Designing a minibinder against a putative pre-16S rRNA nuclease

The surface covered by our binder has two parts: a largely hydrophobic loop flanked by strands, and a neighboring set of helices that mix nonpolar and charged side chains. It belongs to a putative pre-16S rRNA nuclease from Bacillota.

The target sequence is: MRLMGIDFGDARVGIALSDPLGIMAQGYETLDNDGTDSLFYKIQSIIKEKEVTTIVIGLPKNMDNSEGFRADATKEFAQKLKSFTDAKIEFCDERLTTVSAHGMLSEMNVRGKKRKGAVDTLSAALILETYMRKNGF

The starting binder, 72 residues long, is: SKEEKRRIERIIKILLQRIKILQDKSQVLINELEKGGISKELRKKYLKAIKEYSEGVFKQTIFALELFAMLQ

Modelled complex:
Amino acid sequence: MRLMGIDFGDARVGIALSDPLGIMAQGYETLDNDGTDSLFYKIQSIIKEKEVTTIVIGLPKNMDNSEGFRADATKEFAQKLKSFTDAKIEFCDERLTTVSAHGMLSEMNVRGKKRKGAVDTLSAALILETYMRKNGF
Amino acid sequence: SKEEKRRIERIIKILLQRIKILQDKSQVLINELEKGGISKELRKKYLKAIKEYSEGVFKQTIFALELFAMLQ
Repeated sequence: MRLMGIDFGDARVGIALSDPLGIMAQGYETLDNDGTDSLFYKIQSIIKEKEVTTIVIGLPKNMDNSEGFRADATKEFAQKLKSFTDAKIEFCDERLTTVSAHGMLSEMNVRGKKRKGAVDTLSAALILETYMRKNGF
Repeated sequence: SKEEKRRIERIIKILLQRIKILQDKSQVLINELEKGGISKELRKKYLKAIKEYSEGVFKQTIFALELFAMLQ
């Protein structure tokens, strides 16, 4: 039984999982977002394999004008994900330390698919740890 | 830029702190396994966690080194 962290993006989605003892979150995988249901089936597969019970999705709040449509896109993603799983879906405010690190990572000129994946999975792990810390884990 | 460099340095610090925590937690679990007296199910969870912590240390070390190279 694990928690999953998600850093949702237009091109890629970062996935993190809590460890088997529920102590820390770690980056797990980066998934391509091609605009099809393929993304959701891949997430569903991970949820089943890892017995995920709670999904924590980063929610970009209080970003300038981008907050409106980025937050809307994230909520739309979350709503559609509900039809692929019975896991509880929670949001985590990205404005804490996690949001600052995520914003800086997103603005870096990181080359290579492997390095972009490392950015996305670290971001997802920080989102999940923020939620875990806030909720007494 | 100087601001970008500061961002990279902060992320490296975060990665190093996470690596240290994973190593420390692994050692605690290893010590508990060596003492014995835990259930077969809990022993299995400990071994699985230690394996995942080791993988996390490796991946985050590589990322931190790549970021450090960007500062050069």

Every structure and binding effect we discuss comes from computation rather than measurement. The binder meets the target with two helices, and each trial makes swaps in the parent sequence, meaning the best design so far.

We begin with Arg10Glu + Lys45Leu + Glu66Asp, and predicted binding is improved. On the binder's second helix, Leu45 covers target Pro20 as well as Leu21, and Asp66 keeps the salt bridge to target Arg115. On its first helix, position 10 moves from target Met104 to Val99. Leucine plausibly suits the hydrophobic loop, though its effect is not isolated. All three swaps carry forward.

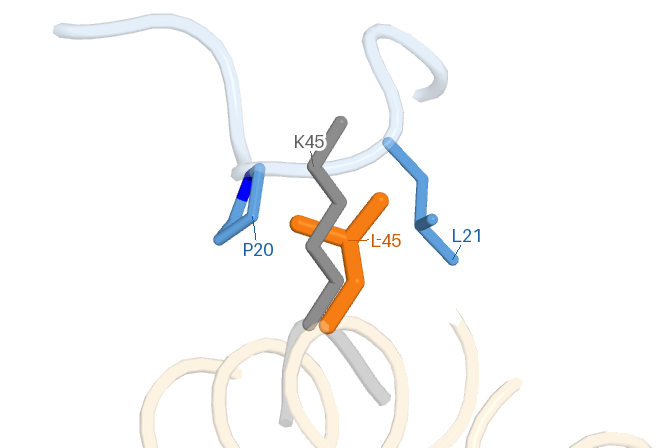
Lys45Leu beside target Pro20 and Leu21, with the old side chain gray, the new one orange and target residues blue. The close-ups each come from a single predicted structure, whose polar contacts are dashed; the text counts only contacts that most of the models share.

With Ile14Tyr + Arg18Asn + Gln60Ser, predicted binding is greatly reduced. Binder Tyr14 gains a hydrogen bond to target Glu129, but position 18 loses its salt bridge to that glutamate and its hydrogen bond to the target Ala25 backbone. Position 60 had little contact to lose. Nearby packing also suffers, perhaps because the bulky ring shifts the first helix.

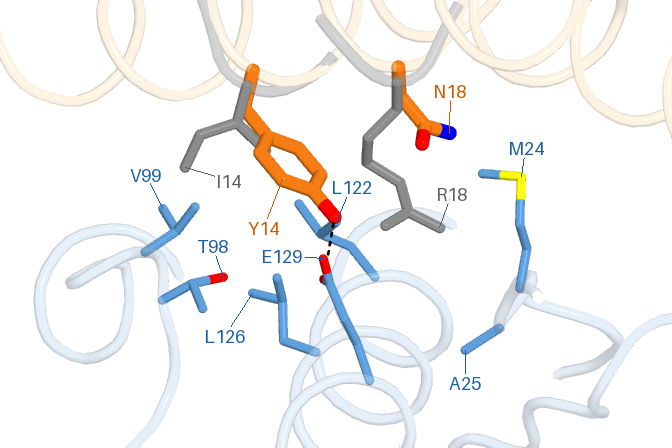
Ile14Tyr and Arg18Asn near target Ala25, Val99, Leu122 and Glu129.

Ile8Phe + Leu45Phe + Met70Tyr reduces predicted binding. Binder Phe8 adds target Val110 to its Met108 contact, Phe45 meets the same loop residues as leucine, and Tyr70 leaves target Arg115. These contacts do not single out a cause.

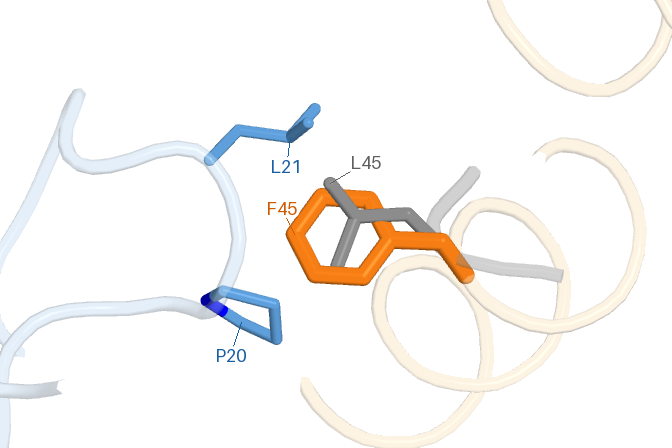
Leu45Phe beside target Pro20 and Leu21.

Next comes Leu15Trp alone, and predicted binding is sharply reduced. Tryptophan keeps target Leu122 and adds Ala118, while binder Leu45 loses target Pro20. The large ring may be hard to fit without repositioning the binder.

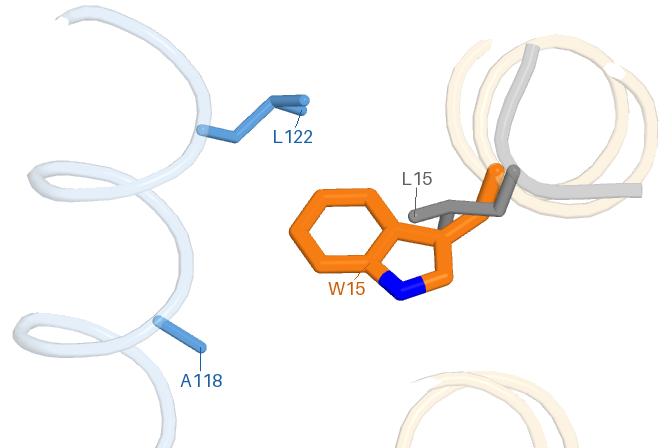
Leu15Trp beside target Ala118 and Leu122.

Glu52Leu greatly reduces predicted binding. The binder's glutamate formed a salt bridge with target Arg2, lay against Pro20 and made a backbone hydrogen bond with Gln26. The variant cannot be placed reliably, so loss of the charge pair is only a plausible explanation.

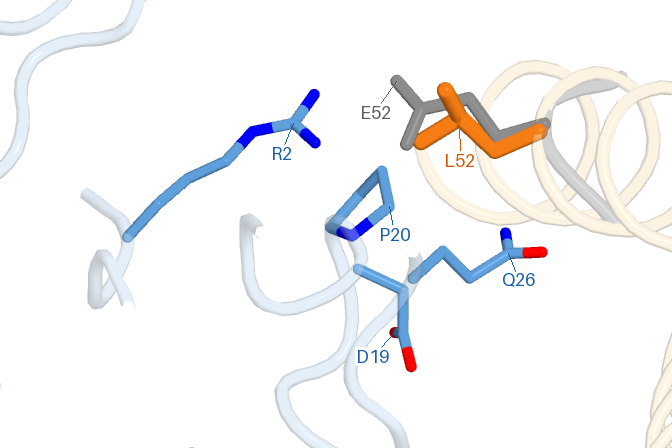
Glu52Leu, overlaid on the parent's pose, near target Arg2, Pro20 and Gln26.

After Ile14Gly, predicted binding is strongly reduced. Isoleucine rested against target Val99, whereas glycine makes no lasting contact. Glycine also favors helices poorly, so both packing and helix stability may suffer.

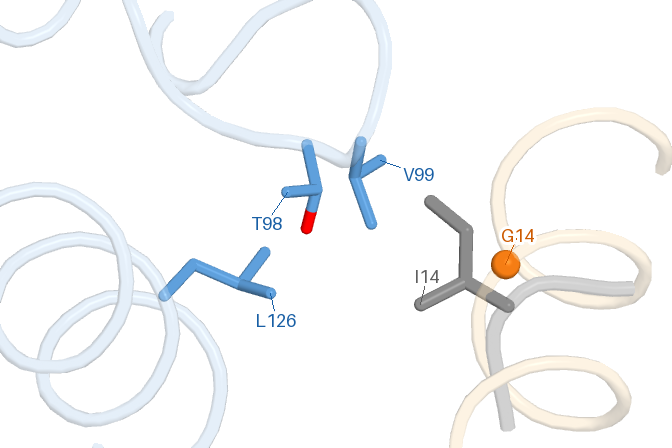
Ile14Gly near target Thr98, Val99 and Leu126.

Gly56Gln leaves predicted binding reduced. Where glycine only grazed target Gln26, glutamine lies against it and hydrogen bonds to the Gly27 backbone. However, binder Glu52 loses its backbone hydrogen bond with target Gln26, suggesting that filling this space disturbs a neighbor.

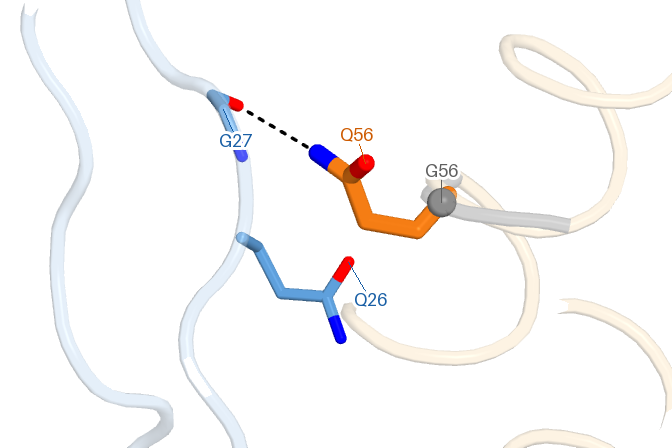
Gly56Gln beside target Gln26 and Gly27.

For Arg18Glu + Glu52Leu + Asp66Glu, predicted binding is greatly reduced. No dependable bound arrangement emerges. Glu52Leu was already damaging alone, and a glutamate at binder position 18 could add repulsion from target Glu129.

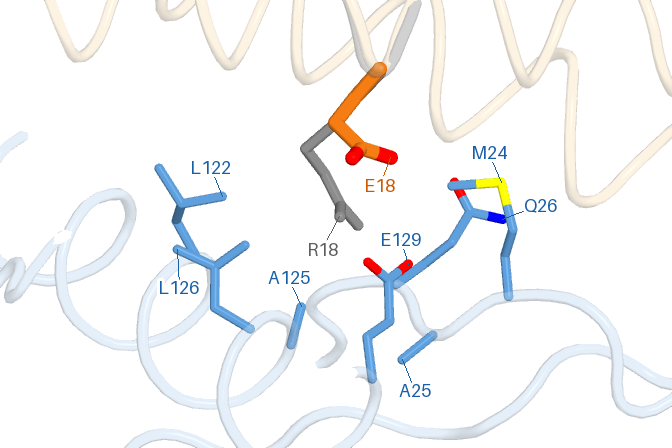
Arg18Glu, overlaid on the parent's pose, near target Ala25, Leu122 and Glu129.

We try Arg7Lys + Ile11Arg + Phe63Val, and predicted binding is reduced. Binder Arg11 gains a salt bridge to target Asp120 and a hydrogen bond to Ser123. Meanwhile, position 7 loses its bridge to target Glu107, and position 63 leaves target Ala118 and Val119. The new polar contacts may not repay the loss of hydrophobic side chains. The parent sequence still carries only the first trial's swaps.

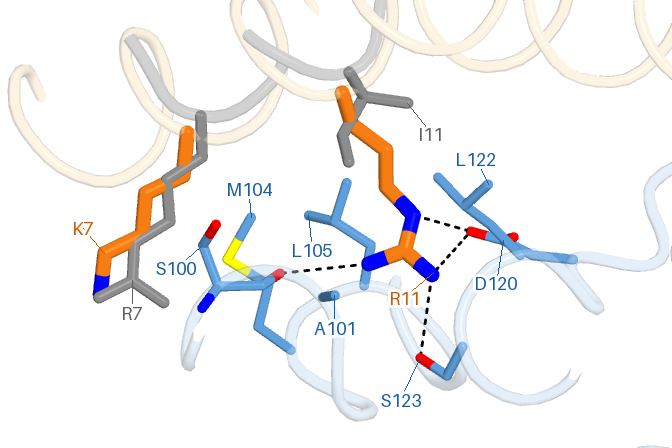
Ile11Arg and Arg7Lys near target Met104, Leu105, Asp120 and Ser123.

Tyr53Phe improves predicted binding. Removing the hydroxyl costs a hydrogen bond to target Asp19, but the ring stays against that residue and now also meets Ile23 and Met24. This part of the loop seems to reward nonpolar packing more than that bond. Phe53 joins the parent sequence.

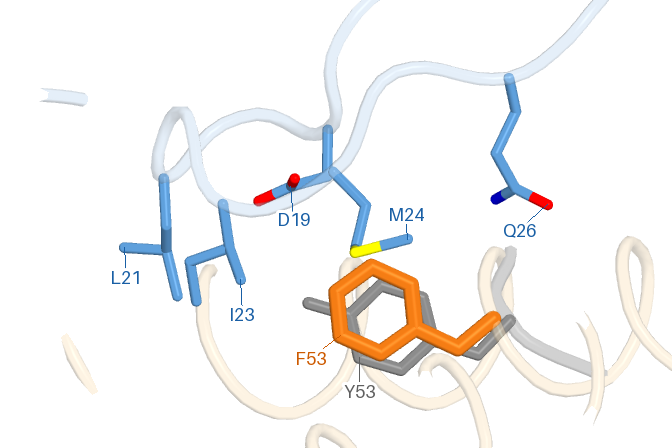
Tyr53Phe beside target Asp19, Ile23 and Met24.

With Arg7Ala + Ile21Met + Ala49Val, predicted binding is improved. Binder Val49 reaches target Asp19, Pro20 and Leu21, where alanine met only Asp19. Binder Met21 stays on target Met24, and Ala7 keeps target Met104 while giving up the Glu107 salt bridge. Fuller coverage of the loop is a reasonable explanation, but the swaps are tested together, and all are kept.

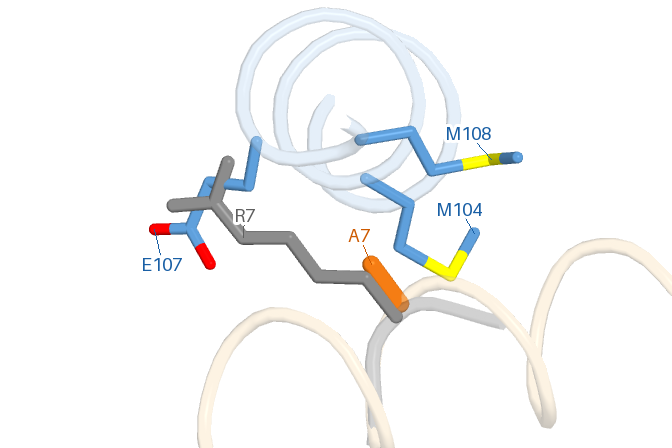
Arg7Ala near target Met104, Glu107 and Met108.

Leu22Phe + Val49Ala + Phe53Tyr reduces predicted binding. Binder Phe22 touches target Met24 and Gln26, as leucine did. The two reversions restore the hydrogen bond to target Asp19 but surrender contacts with Pro20 and Ile23, which again points to the value of loop packing.

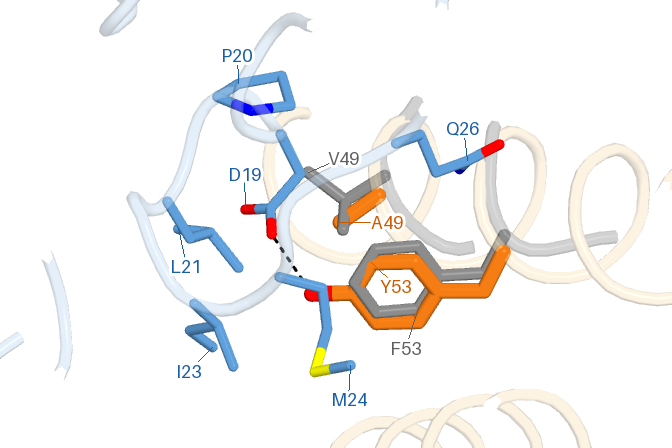
Phe53Tyr and Val49Ala near target Asp19, Pro20, Leu21 and Ile23.

Under Arg18Met, predicted binding is essentially unchanged. Methionine only brushes target Met24, Ala25 and Leu122, and both the Glu129 salt bridge and the Ala25 hydrogen bond disappear. Those bonds apparently bring little net benefit, perhaps because forming them means shedding water. The parent sequence keeps arginine.

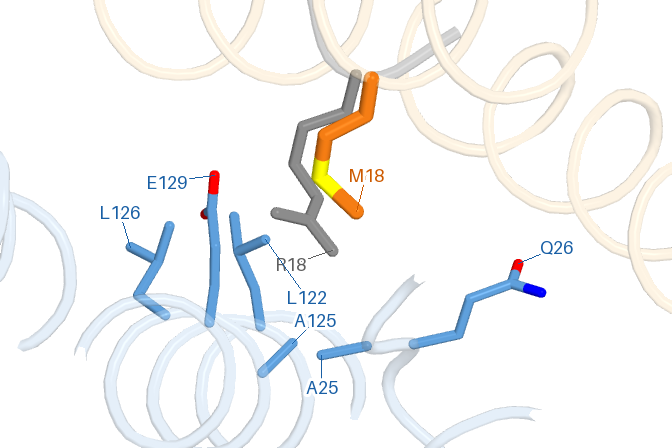
Arg18Met near target Ala25, Leu122 and Glu129.

Now take Leu22Phe + Val49Trp + Glu52Ile: predicted binding is greatly reduced. The variant's placement is too uncertain for us to read contacts. Isoleucine cannot pair with target Arg2, and tryptophan may crowd the loop where valine fitted.

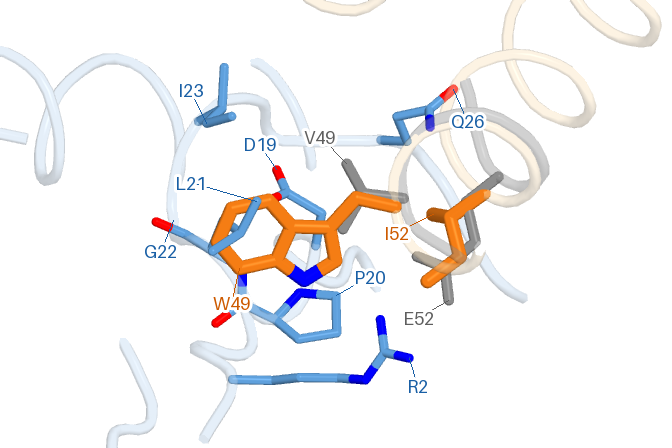
Glu52Ile and Val49Trp, overlaid on the parent's pose, near target Arg2, Asp19, Pro20 and Leu21.

Val49Ala + Glu52Ser + Phe63Glu sharply reduces predicted binding. Binder Ser52 hydrogen bonds to target Gln26, and binder Glu63 to target Thr121. Yet the salt bridges to target Arg2 and Arg115 vanish, along with packing against Pro20, and the new bonds seem a poor exchange.

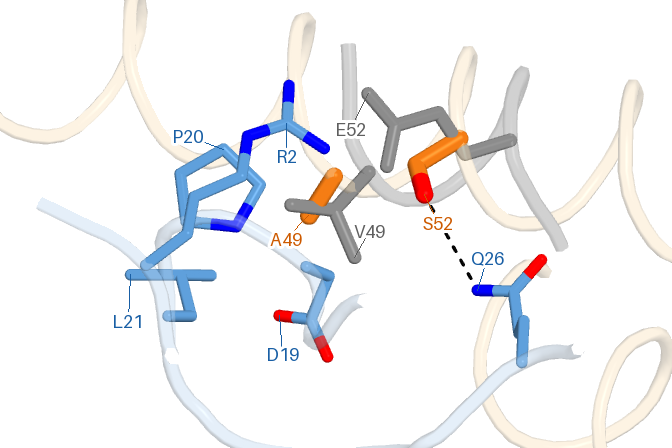
Glu52Ser and Val49Ala near target Arg2, Pro20 and Gln26.

With Glu3Asp + Ala7Glu + Glu52Leu, predicted binding is reduced. Binder Leu52 retains the backbone hydrogen bond with target Gln26 but lacks the bridge to Arg2. Binder Asp3 and Glu7 make little or no contact, and the first helix loses packing against target Met104 and Met108. Either region could contribute.

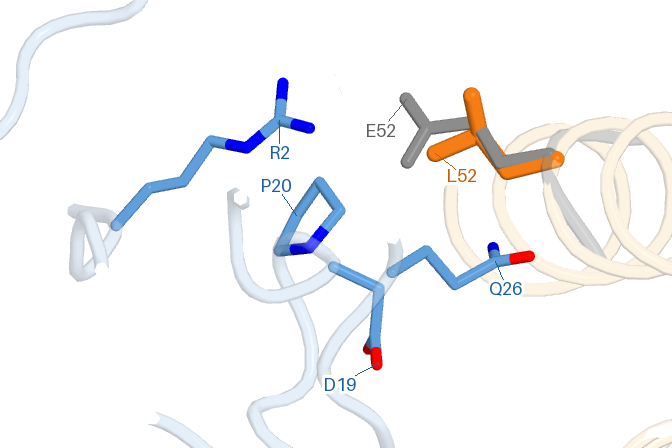
Glu52Leu near target Arg2, Asp19, Pro20 and Gln26.

The best design overall therefore carries Arg7Ala + Arg10Glu + Ile21Met + Lys45Leu + Ala49Val + Tyr53Phe + Glu66Asp. Its predicted binding is greatly improved over the start, and its interface is modelled with confidence.

Its sequence is: SKEEKRAIEEIIKILLQRIKMLQDKSQVLINELEKGGISKELRKLYLKVIKEFSEGVFKQTIFALDLFAMLQ

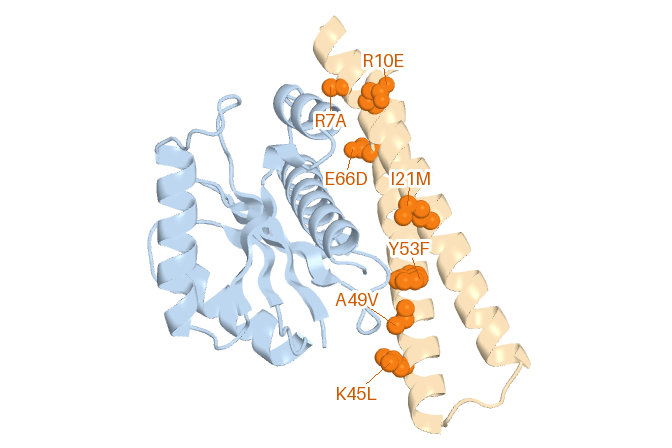
The final complex, with the target pale blue, the binder pale orange and side chains that differ from the start as orange spheres.

So what does this target want? The predictions favor nonpolar coverage of its loop from Asp19 to Met24, supplied by binder Leu45, Val49 and Phe53, with Met21, Leu22 and Leu29 alongside. Of the swaps there, only phenylalanine in place of tyrosine at 53 is shown to help on its own. The predictions also favor glutamate at binder position 52, facing target Arg2, since every variant lacking it fares worse.

Against the target's helices, the favored design places binder Ile8, Ile11, Ile14 and Leu15 on the patch formed by target Met104, Leu105, Met108 and Leu122. Binder Phe63 covers target Ala118, and binder Asp66 pairs with target Arg115. Position 18 accepts either arginine or methionine.

The predictions argue against glycine at binder position 14, tryptophan at 15 and glutamine at 56, and, more tentatively, against giving up hydrophobic packing to gain a hydrogen bond or salt bridge.